The target is a DUF2769 domain-containing protein from Lactobacillales, or possibly one domain of it. Its binding site combines a helical face with a neighbouring cysteine-containing loop.

Target sequence: MSCKTCERLEALASQDVLESIEEQLSLETDLASNELKEKRLIICESCPFFQNQTCIKCGCYAMFRASLEYKKCPIDKW

The starting design was an 87-residue minibinder: HRRARRRRARRQMREQYRINYRFLRQELRERGVEPPEFPENVDSPDRAFEIIVDLLERLVANGASEDEARDRRDNFRFNARILMRLL

Here is the predicted structure of the unmutated complex.
Amino acid sequence: MSCKTCERLEALASQDVLESIEEQLSLETDLASNELKEKRLIICESCPFFQNQTCIKCGCYAMFRASLEYKKCPIDKW
Amino acid sequence: HRRARRRRARRQMREQYRINYRFLRQELRERGVEPPEFPENVDSPDRAFEIIVDLLERLVANGASEDEARDRRDNFRFNARILMRLL
């Protein structure tokens, strides 16, 4: 099991936030594949604008935005 | 259980709010505008969202992209919604 998943869960401060993100994503129709989401998140996690599990350029939880296929990084890193 | 969840959500809200607010204030200063002080006692994601929107409007008034600000506003709204589900 990868420690990346564990790190993201702990960094979200609780499983409650993750569950809320997943609930909001269940209302969306154009979800990115898990592979695309993970590629995007790896890029976000090394970005200087990634703070407290959110992107300060877009203002959203990175996990939420990265999970929407039609979204793009606001500074074009993905 | 529910009380603990709400305490964690409020802490998360305050942490995110302060980080994003600080960066938005810095963006205003880079444009030559003295930003407002940090509001105290922000107790809800909806209120935090309103305060963030005010800063985004000030940025647009001072040359920031309207389209970029709109995207950021929508994203902050999603954040507020995510946290409100926990309160």

Nothing was tested at the bench, so all structures and effects on binding are a model's predictions. The binder's first and third helices lay against the target's helical stretch from Asp16 to Gln24, its loop from Asn52 to Tyr61, and the adjoining Phe64 and Arg65. Each mutant was compared with its parent, the best design up to that point.

The first mutant changed binder arginine 5 to histidine and arginine 72 to valine. Arg5 had rested on target Asp16, while Arg72 had touched target Cys58 and hydrogen-bonded to the Lys57 backbone. The pair was expected to reduce affinity and was dropped. No reliable complex emerged; the shorter side chains may have failed to reach their partners, but neither could be blamed alone.

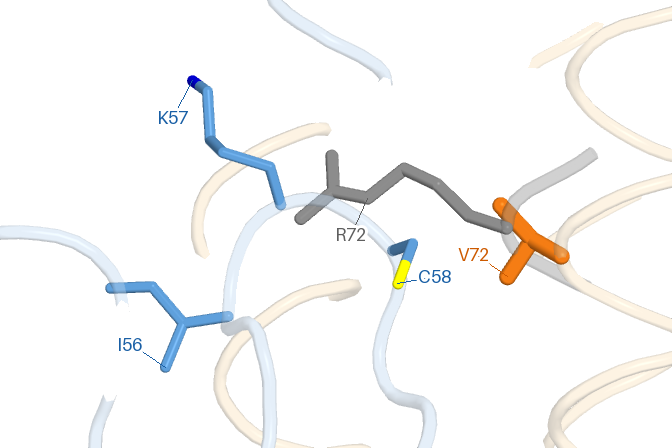
Arginine 72 to valine, with the old side chain in gray, the new one in orange and target Ile56, Lys57 and Cys58 in blue. These views use one predicted model apiece and draw its polar contacts as dashes; some don't hold up in repeat predictions, and the text doesn't count them.

Leucine 86 to tyrosine replaced a side chain lying against target Asp16, Val17 and Ser20. Predicted affinity fell, and the parent stayed. The mutant could not be placed with confidence, though a long, rigid ring plausibly fitted this helical surface less well than leucine.

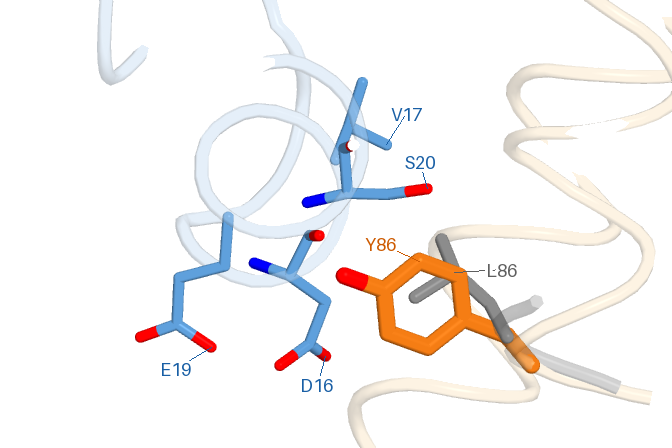
Leucine 86 to tyrosine, overlaid on the parent's pose beside target Asp16, Val17, Glu19 and Ser20.

Isoleucine 82 to methionine altered a residue nestled among target Ile21, Tyr61 and Phe64, with a backbone hydrogen bond to Ser20. This substitution was expected to reduce affinity and was set aside. Its pose was uncertain, but the hydrophobic patch may prefer a compact, branched side chain to a flexible one.

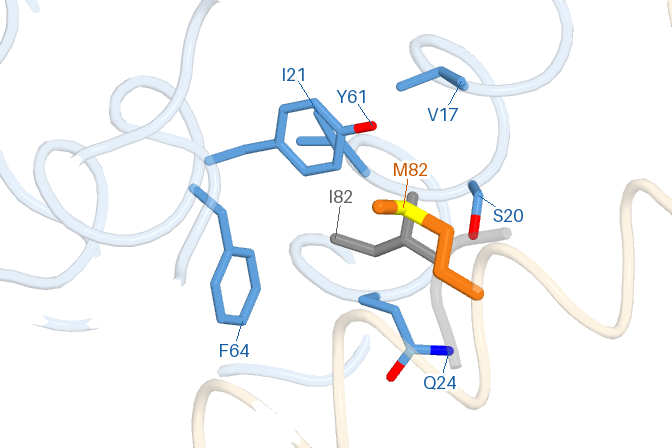
Isoleucine 82 to methionine among target Ser20, Ile21, Tyr61 and Phe64.

Next came arginine 72 to phenylalanine with phenylalanine 76 to tyrosine. Arg72 had met target Lys57 and Cys58, and Phe76 had covered target Gly59. The combination was expected to enhance affinity and became the parent. Phe72 traded the hydrogen bond for packing across target Lys57, Cys58 and Gly59, while Tyr76 only grazed Gly59. Elsewhere, binder Arg8 and Gln12 reached target Ala13, and several hydrogen bonds shifted. A flat ring may suit the exposed loop backbone, though either substitution could have supplied the gain.

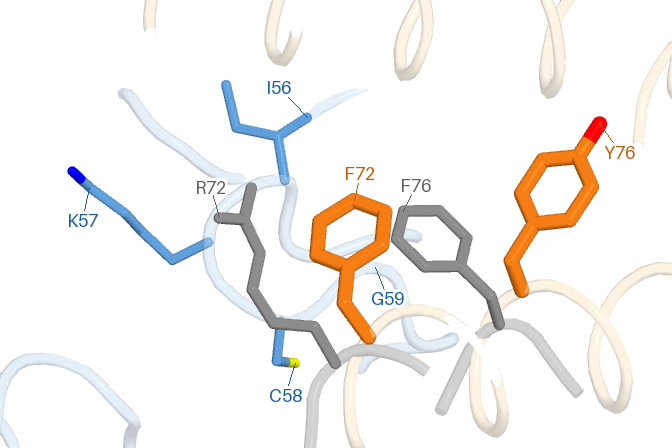
Arginine 72 to phenylalanine and phenylalanine 76 to tyrosine beside target Ile56 through Gly59.

Arginine 11 to asparagine was paired with leucine 86 to isoleucine. Arg11 had no lasting partner, whereas Leu86 touched target Asp16 and Val17. A large reduction in affinity was predicted, so neither was kept. There was no dependable pose to inspect. Position 86 may need leucine's particular shape, and both new residues are also poorer helix formers than those they replaced.

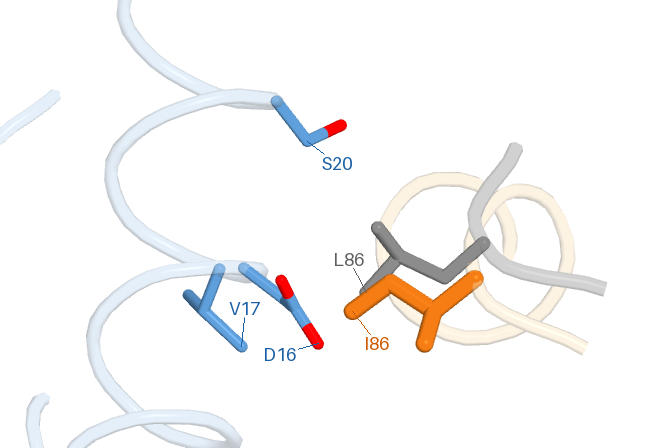
Leucine 86 to isoleucine near target Asp16, Val17 and Ser20.

Isoleucine 19 to histidine changed the residue leaning on target Asn52. It was expected to reduce affinity sharply and was discarded. The model settled on no convincing arrangement, perhaps because a polar ring could not reproduce isoleucine's packing.

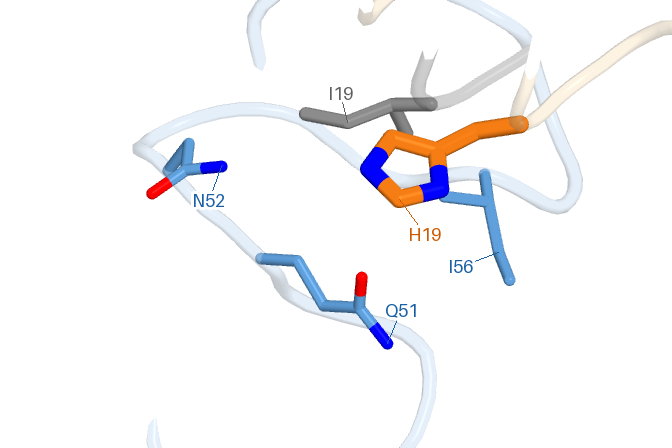
Isoleucine 19 to histidine near target Gln51, Asn52 and Ile56.

Another mutant carried phenylalanine 23 to valine and leucine 83 to valine. Phe23 had lain against target Ile56 and Lys57, and Leu83 had brushed target Val17 and Tyr61. Expected affinity dropped steeply, leaving the parent in place. The binding mode was unresolved, but shrinking both side chains probably removed useful hydrophobic packing.

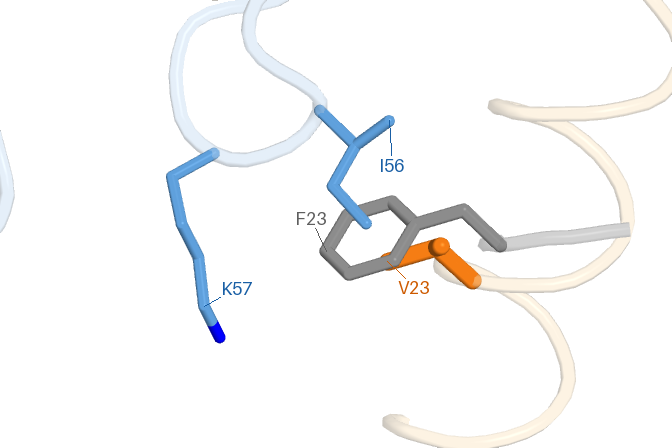
Phenylalanine 23 to valine beside target Ile56 and Lys57.

Isoleucine 19 to leucine and leucine 86 to arginine altered the contacts with target Asn52 and with target Asp16 and Val17, respectively. Together they were expected to reduce affinity greatly, and both were dropped. No trustworthy complex was obtained. Despite nearby acidic target residues, arginine may have been a poor replacement for leucine's nonpolar surface, although position 19 could also have been responsible.

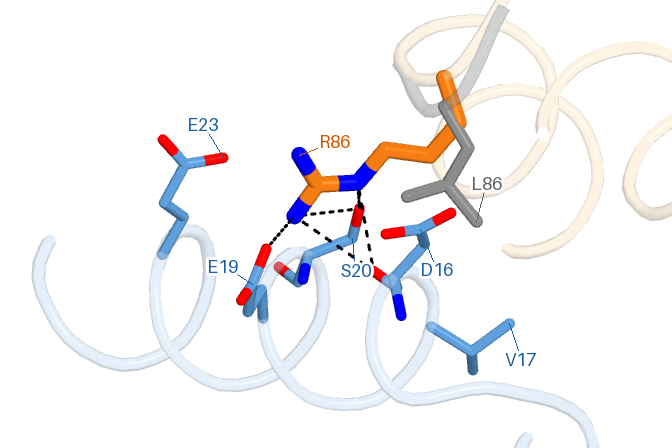
Leucine 86 to arginine near target Asp16, Val17, Glu19 and Glu23.

Phenylalanine 72 to leucine removed the ring spanning target Lys57 through Gly59. Predicted affinity was about the same, and Phe72 stayed. Leu72 touched only target Cys58, while binder Asn75 regained a hydrogen bond to target Arg65. An aromatic ring was apparently not essential here.

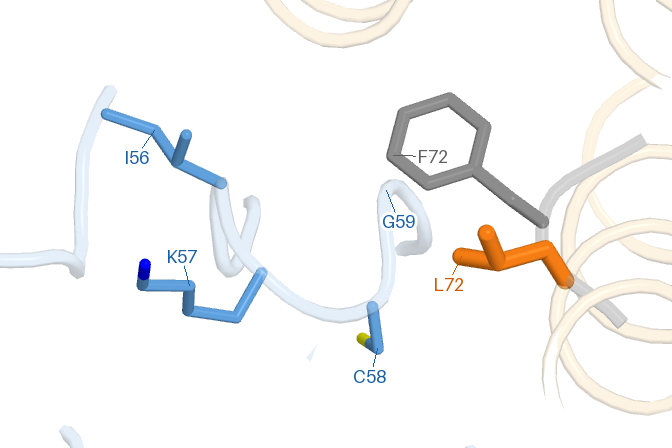
Phenylalanine 72 to leucine beside target Ile56 through Gly59.

Glutamine 16 to isoleucine replaced an amide hydrogen-bonded to the backbone of target Asn52. The substitution was expected to reduce affinity severely and was rejected. Its placement was unreliable, but isoleucine's side chain cannot hydrogen-bond, which may have mattered.

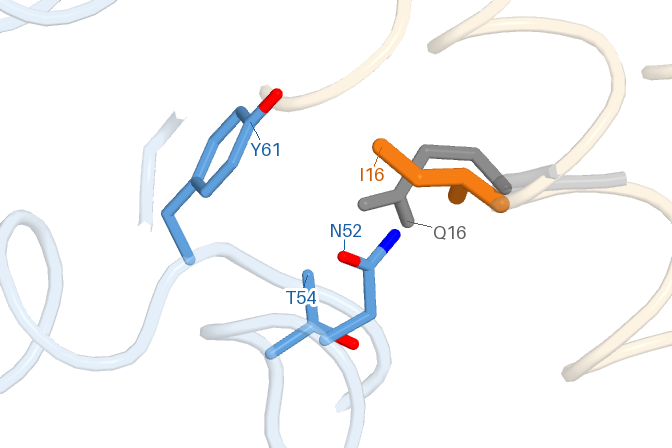
Glutamine 16 to isoleucine near target Asn52, Thr54 and Tyr61.

Glutamine 26 to arginine came with phenylalanine 78 to glutamine. Gln26 had made no persistent contact, and Phe78 had touched target Gln24 and Phe64. The model predicted enhanced affinity, making this mutant the parent. Arg26 just reached target Ile56, Gln78 stayed against target Phe64, and binder Ile82 regained contact with that same ring. Better seating of Ile82 may have helped, but the two substitutions were not separated.

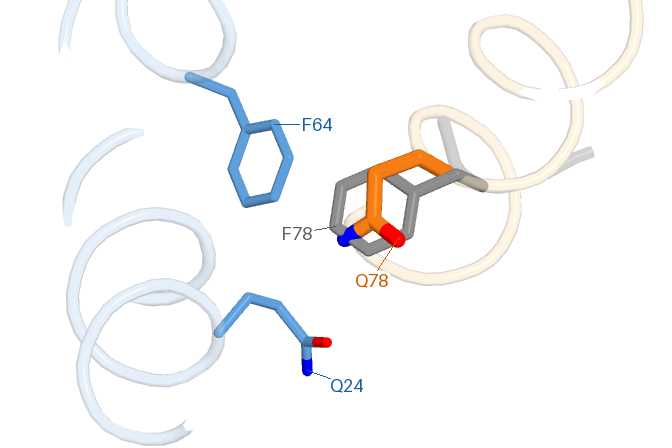
Phenylalanine 78 to glutamine beside target Gln24 and Phe64.

Asparagine 20 to arginine and arginine 22 to aspartate followed. Asn20 had skimmed target Gly59, and Arg22 had no regular target partner. Affinity was expected to hold roughly level, so the parent remained. Arg20 hydrogen-bonded to target Thr54 and pressed against Gly59, while Asp22 stayed unengaged. Packing lost at binder Gln16, Ile19 and Phe23 may have cancelled the gain.

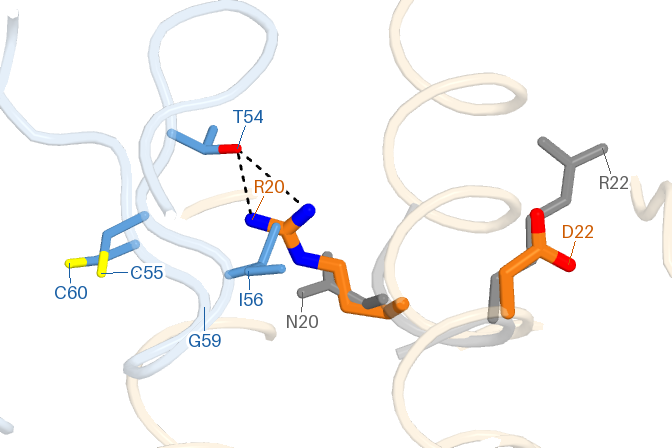
Asparagine 20 to arginine and arginine 22 to aspartate, with target Thr54, Ile56 and Gly59.

Glutamine 16 to isoleucine was then made in the current parent, where Gln16 rested on target Tyr61. Modelled affinity was greatly reduced, and glutamine was retained. Ile16 packed against target Thr54 and Tyr61, but binder Arg8 and Gln12 lost their hold around target Leu12 and Ala13. The branched residue may have gained local packing at the cost of shifting the first helix.

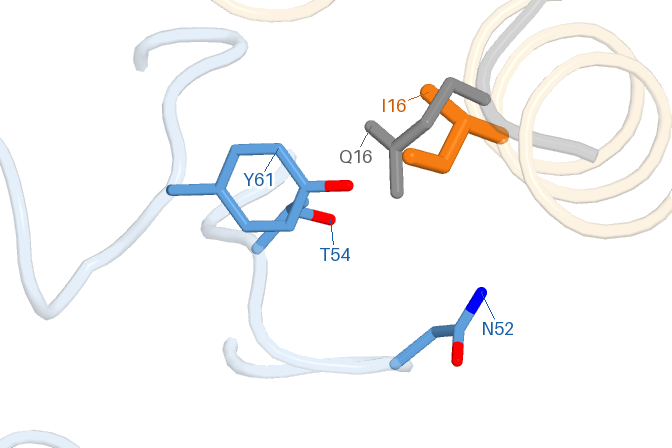
Glutamine 16 to isoleucine, with target Asn52, Thr54 and Tyr61.

Asparagine 75 to glycine removed a side chain that touched target Cys60 and hydrogen-bonded to the Cys58 backbone. This was expected to enhance affinity and was carried forward. Gly75 itself made only faint contact, but binder Tyr76 gained a backbone-to-backbone hydrogen bond with target Gly59, and binder Gln78 reached target Cys60. Glycine usually costs helix stability, yet here it probably let the helix approach the loop more closely.

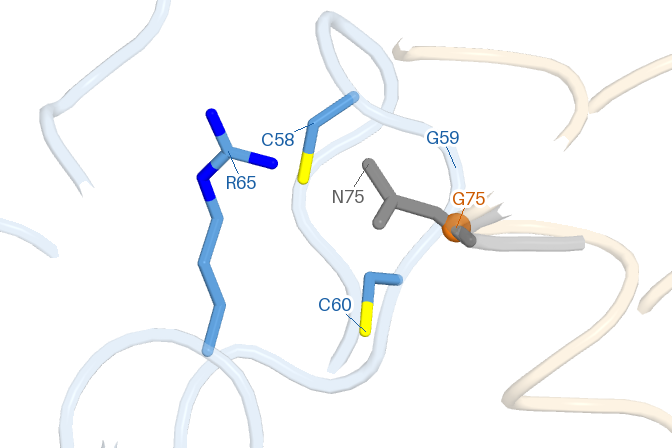
Asparagine 75 to glycine near target Cys58, Gly59, Cys60 and Arg65.

Phenylalanine 72 to arginine was combined with glutamine 78 to methionine. Phe72 had covered target Lys57 through Gly59, and Gln78 had met target Cys60 and Phe64. No appreciable change in affinity was predicted, and neither was adopted. Arg72 hydrogen-bonded to the target's Ile56 backbone, Met78 added target Gln24, and binder Glu27 formed a salt bridge with target Lys57. Contacts lost by binder Gln12 may have offset these additions.

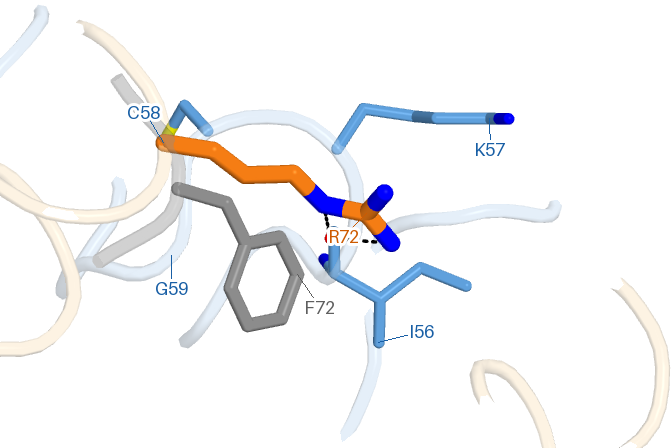
Phenylalanine 72 to arginine beside target Ile56 through Gly59.

Asparagine 79 to serine shortened a residue that touched target Cys60 and Tyr61 and hydrogen-bonded to Thr54 and the backbones of Gly59 and Tyr61. Enhanced affinity was expected, and the mutant became the parent. Ser79 kept both bonds to the backbone and the Tyr61 packing, although binder Tyr76 lost its bond to target Gly59. The contacts alone did not explain the gain; serine may have served the loop with less crowding.

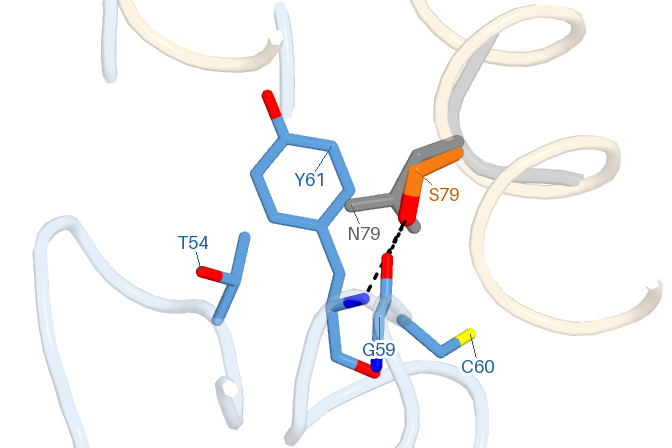
Asparagine 79 to serine near target Thr54, Gly59, Cys60 and Tyr61.

Isoleucine 82 to tyrosine changed the residue seated among target Ile21, Tyr61 and Phe64. It was expected to reduce affinity heavily and was dropped. No credible pose resulted. As with methionine, the patch seemed to want isoleucine's compact shape.

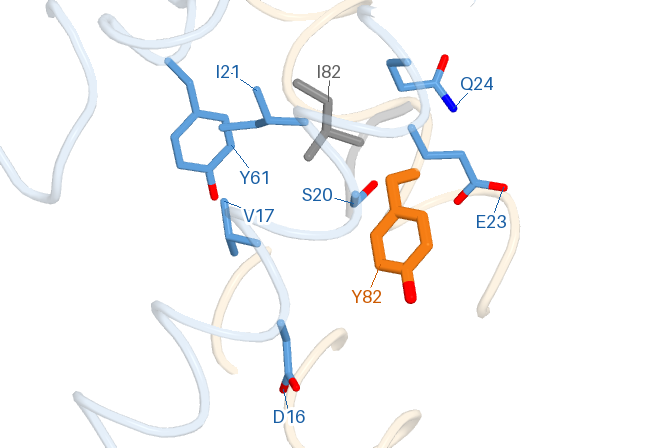
Isoleucine 82 to tyrosine, overlaid on the parent's pose near target Ser20, Ile21, Gln24 and Tyr61.

Phenylalanine 72 to tyrosine and glutamine 78 to tyrosine altered residues touching target Ile56 through Gly59 and target Cys60 and Phe64, respectively. The prediction was reduced affinity, so the parent stood. Tyr72 kept its packing and added a hydrogen bond to the target's Ile56 backbone, while Tyr78 lost target Cys60. A ring at 78 may have held the helix off the loop, though this was not tested alone.

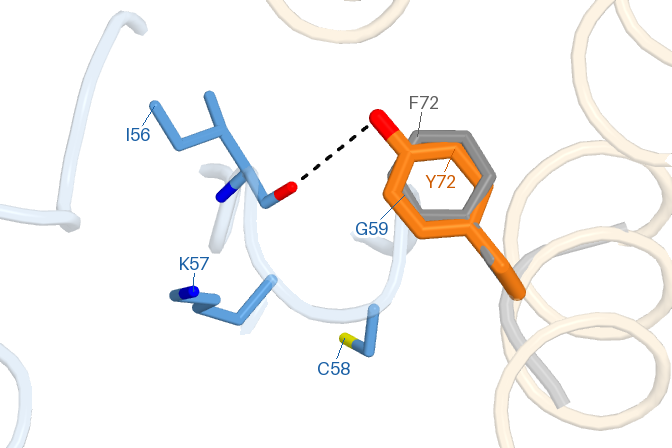
Phenylalanine 72 to tyrosine beside target Ile56 through Gly59.

Alanine 4 to glutamate accompanied glycine 75 to asparagine. Ala4 had no stable target contact, and Gly75 lightly touched target Cys58 through Cys60. The pair was expected to reduce affinity substantially and was rejected. Glu4 stayed unengaged. Asn75 met target Cys58 and Cys60 and hydrogen-bonded to Arg65, but binder Gln78 lost target Cys60. This supported the idea that position 75 needed clearance, although Glu4 may have contributed.

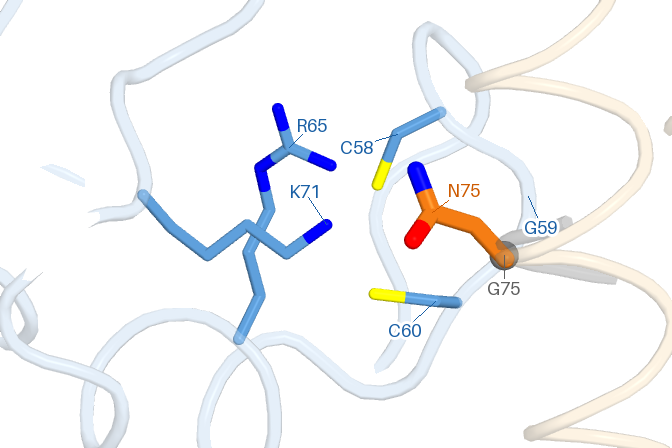
Glycine 75 to asparagine near target Cys58, Cys60, Arg65 and Lys71.

The best design overall was the mutant that introduced Ser79, which also inherited Arg26, Phe72, Gly75, Tyr76 and Gln78. Its interface was confidently modelled, and its predicted affinity was far above that of the starting design.

Final sequence: HRRARRRRARRQMREQYRINYRFLRRELRERGVEPPEFPENVDSPDRAFEIIVDLLERLVANGASEDEARDFRDGYRQSARILMRLL

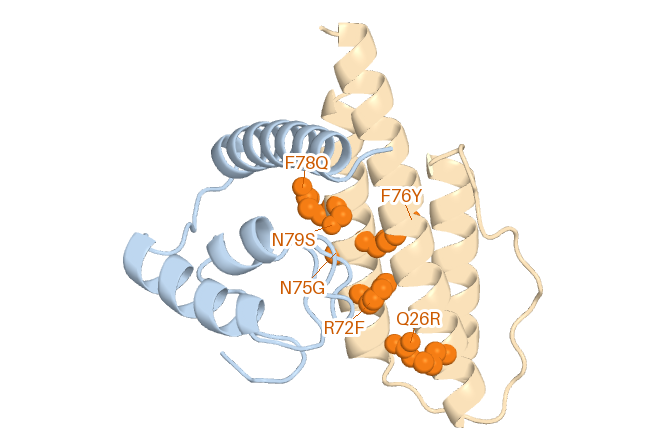
The final complex, with the target in pale blue, the binder in pale orange and side chains that differ from the start as orange spheres.

Against the target's helical face and adjoining aromatic patch, the predictions favored aliphatic binder residues, Ile82 and Leu86, flanked by salt bridges from binder Arg8, Arg85 and Asp71 to target Asp16, Glu23 and Arg65, respectively. Those bridges were never tested by substitution. Against the target loop they favored small residues: glycine at 75 for clearance and serine at 79 to bond with exposed backbone. Phenylalanine at 72 and glutamine at 78 fitted alongside, with some tolerance for alternatives. On the first helix they favored keeping polar Gln16 and hydrophobic Ile19 and Phe23. They argued against reshaping 82 or 86 and, from paired substitutions only, against shrinking 23 and 83 or putting a ring at 78. Added contacts often brought no predicted benefit when neighbouring residues lost theirs.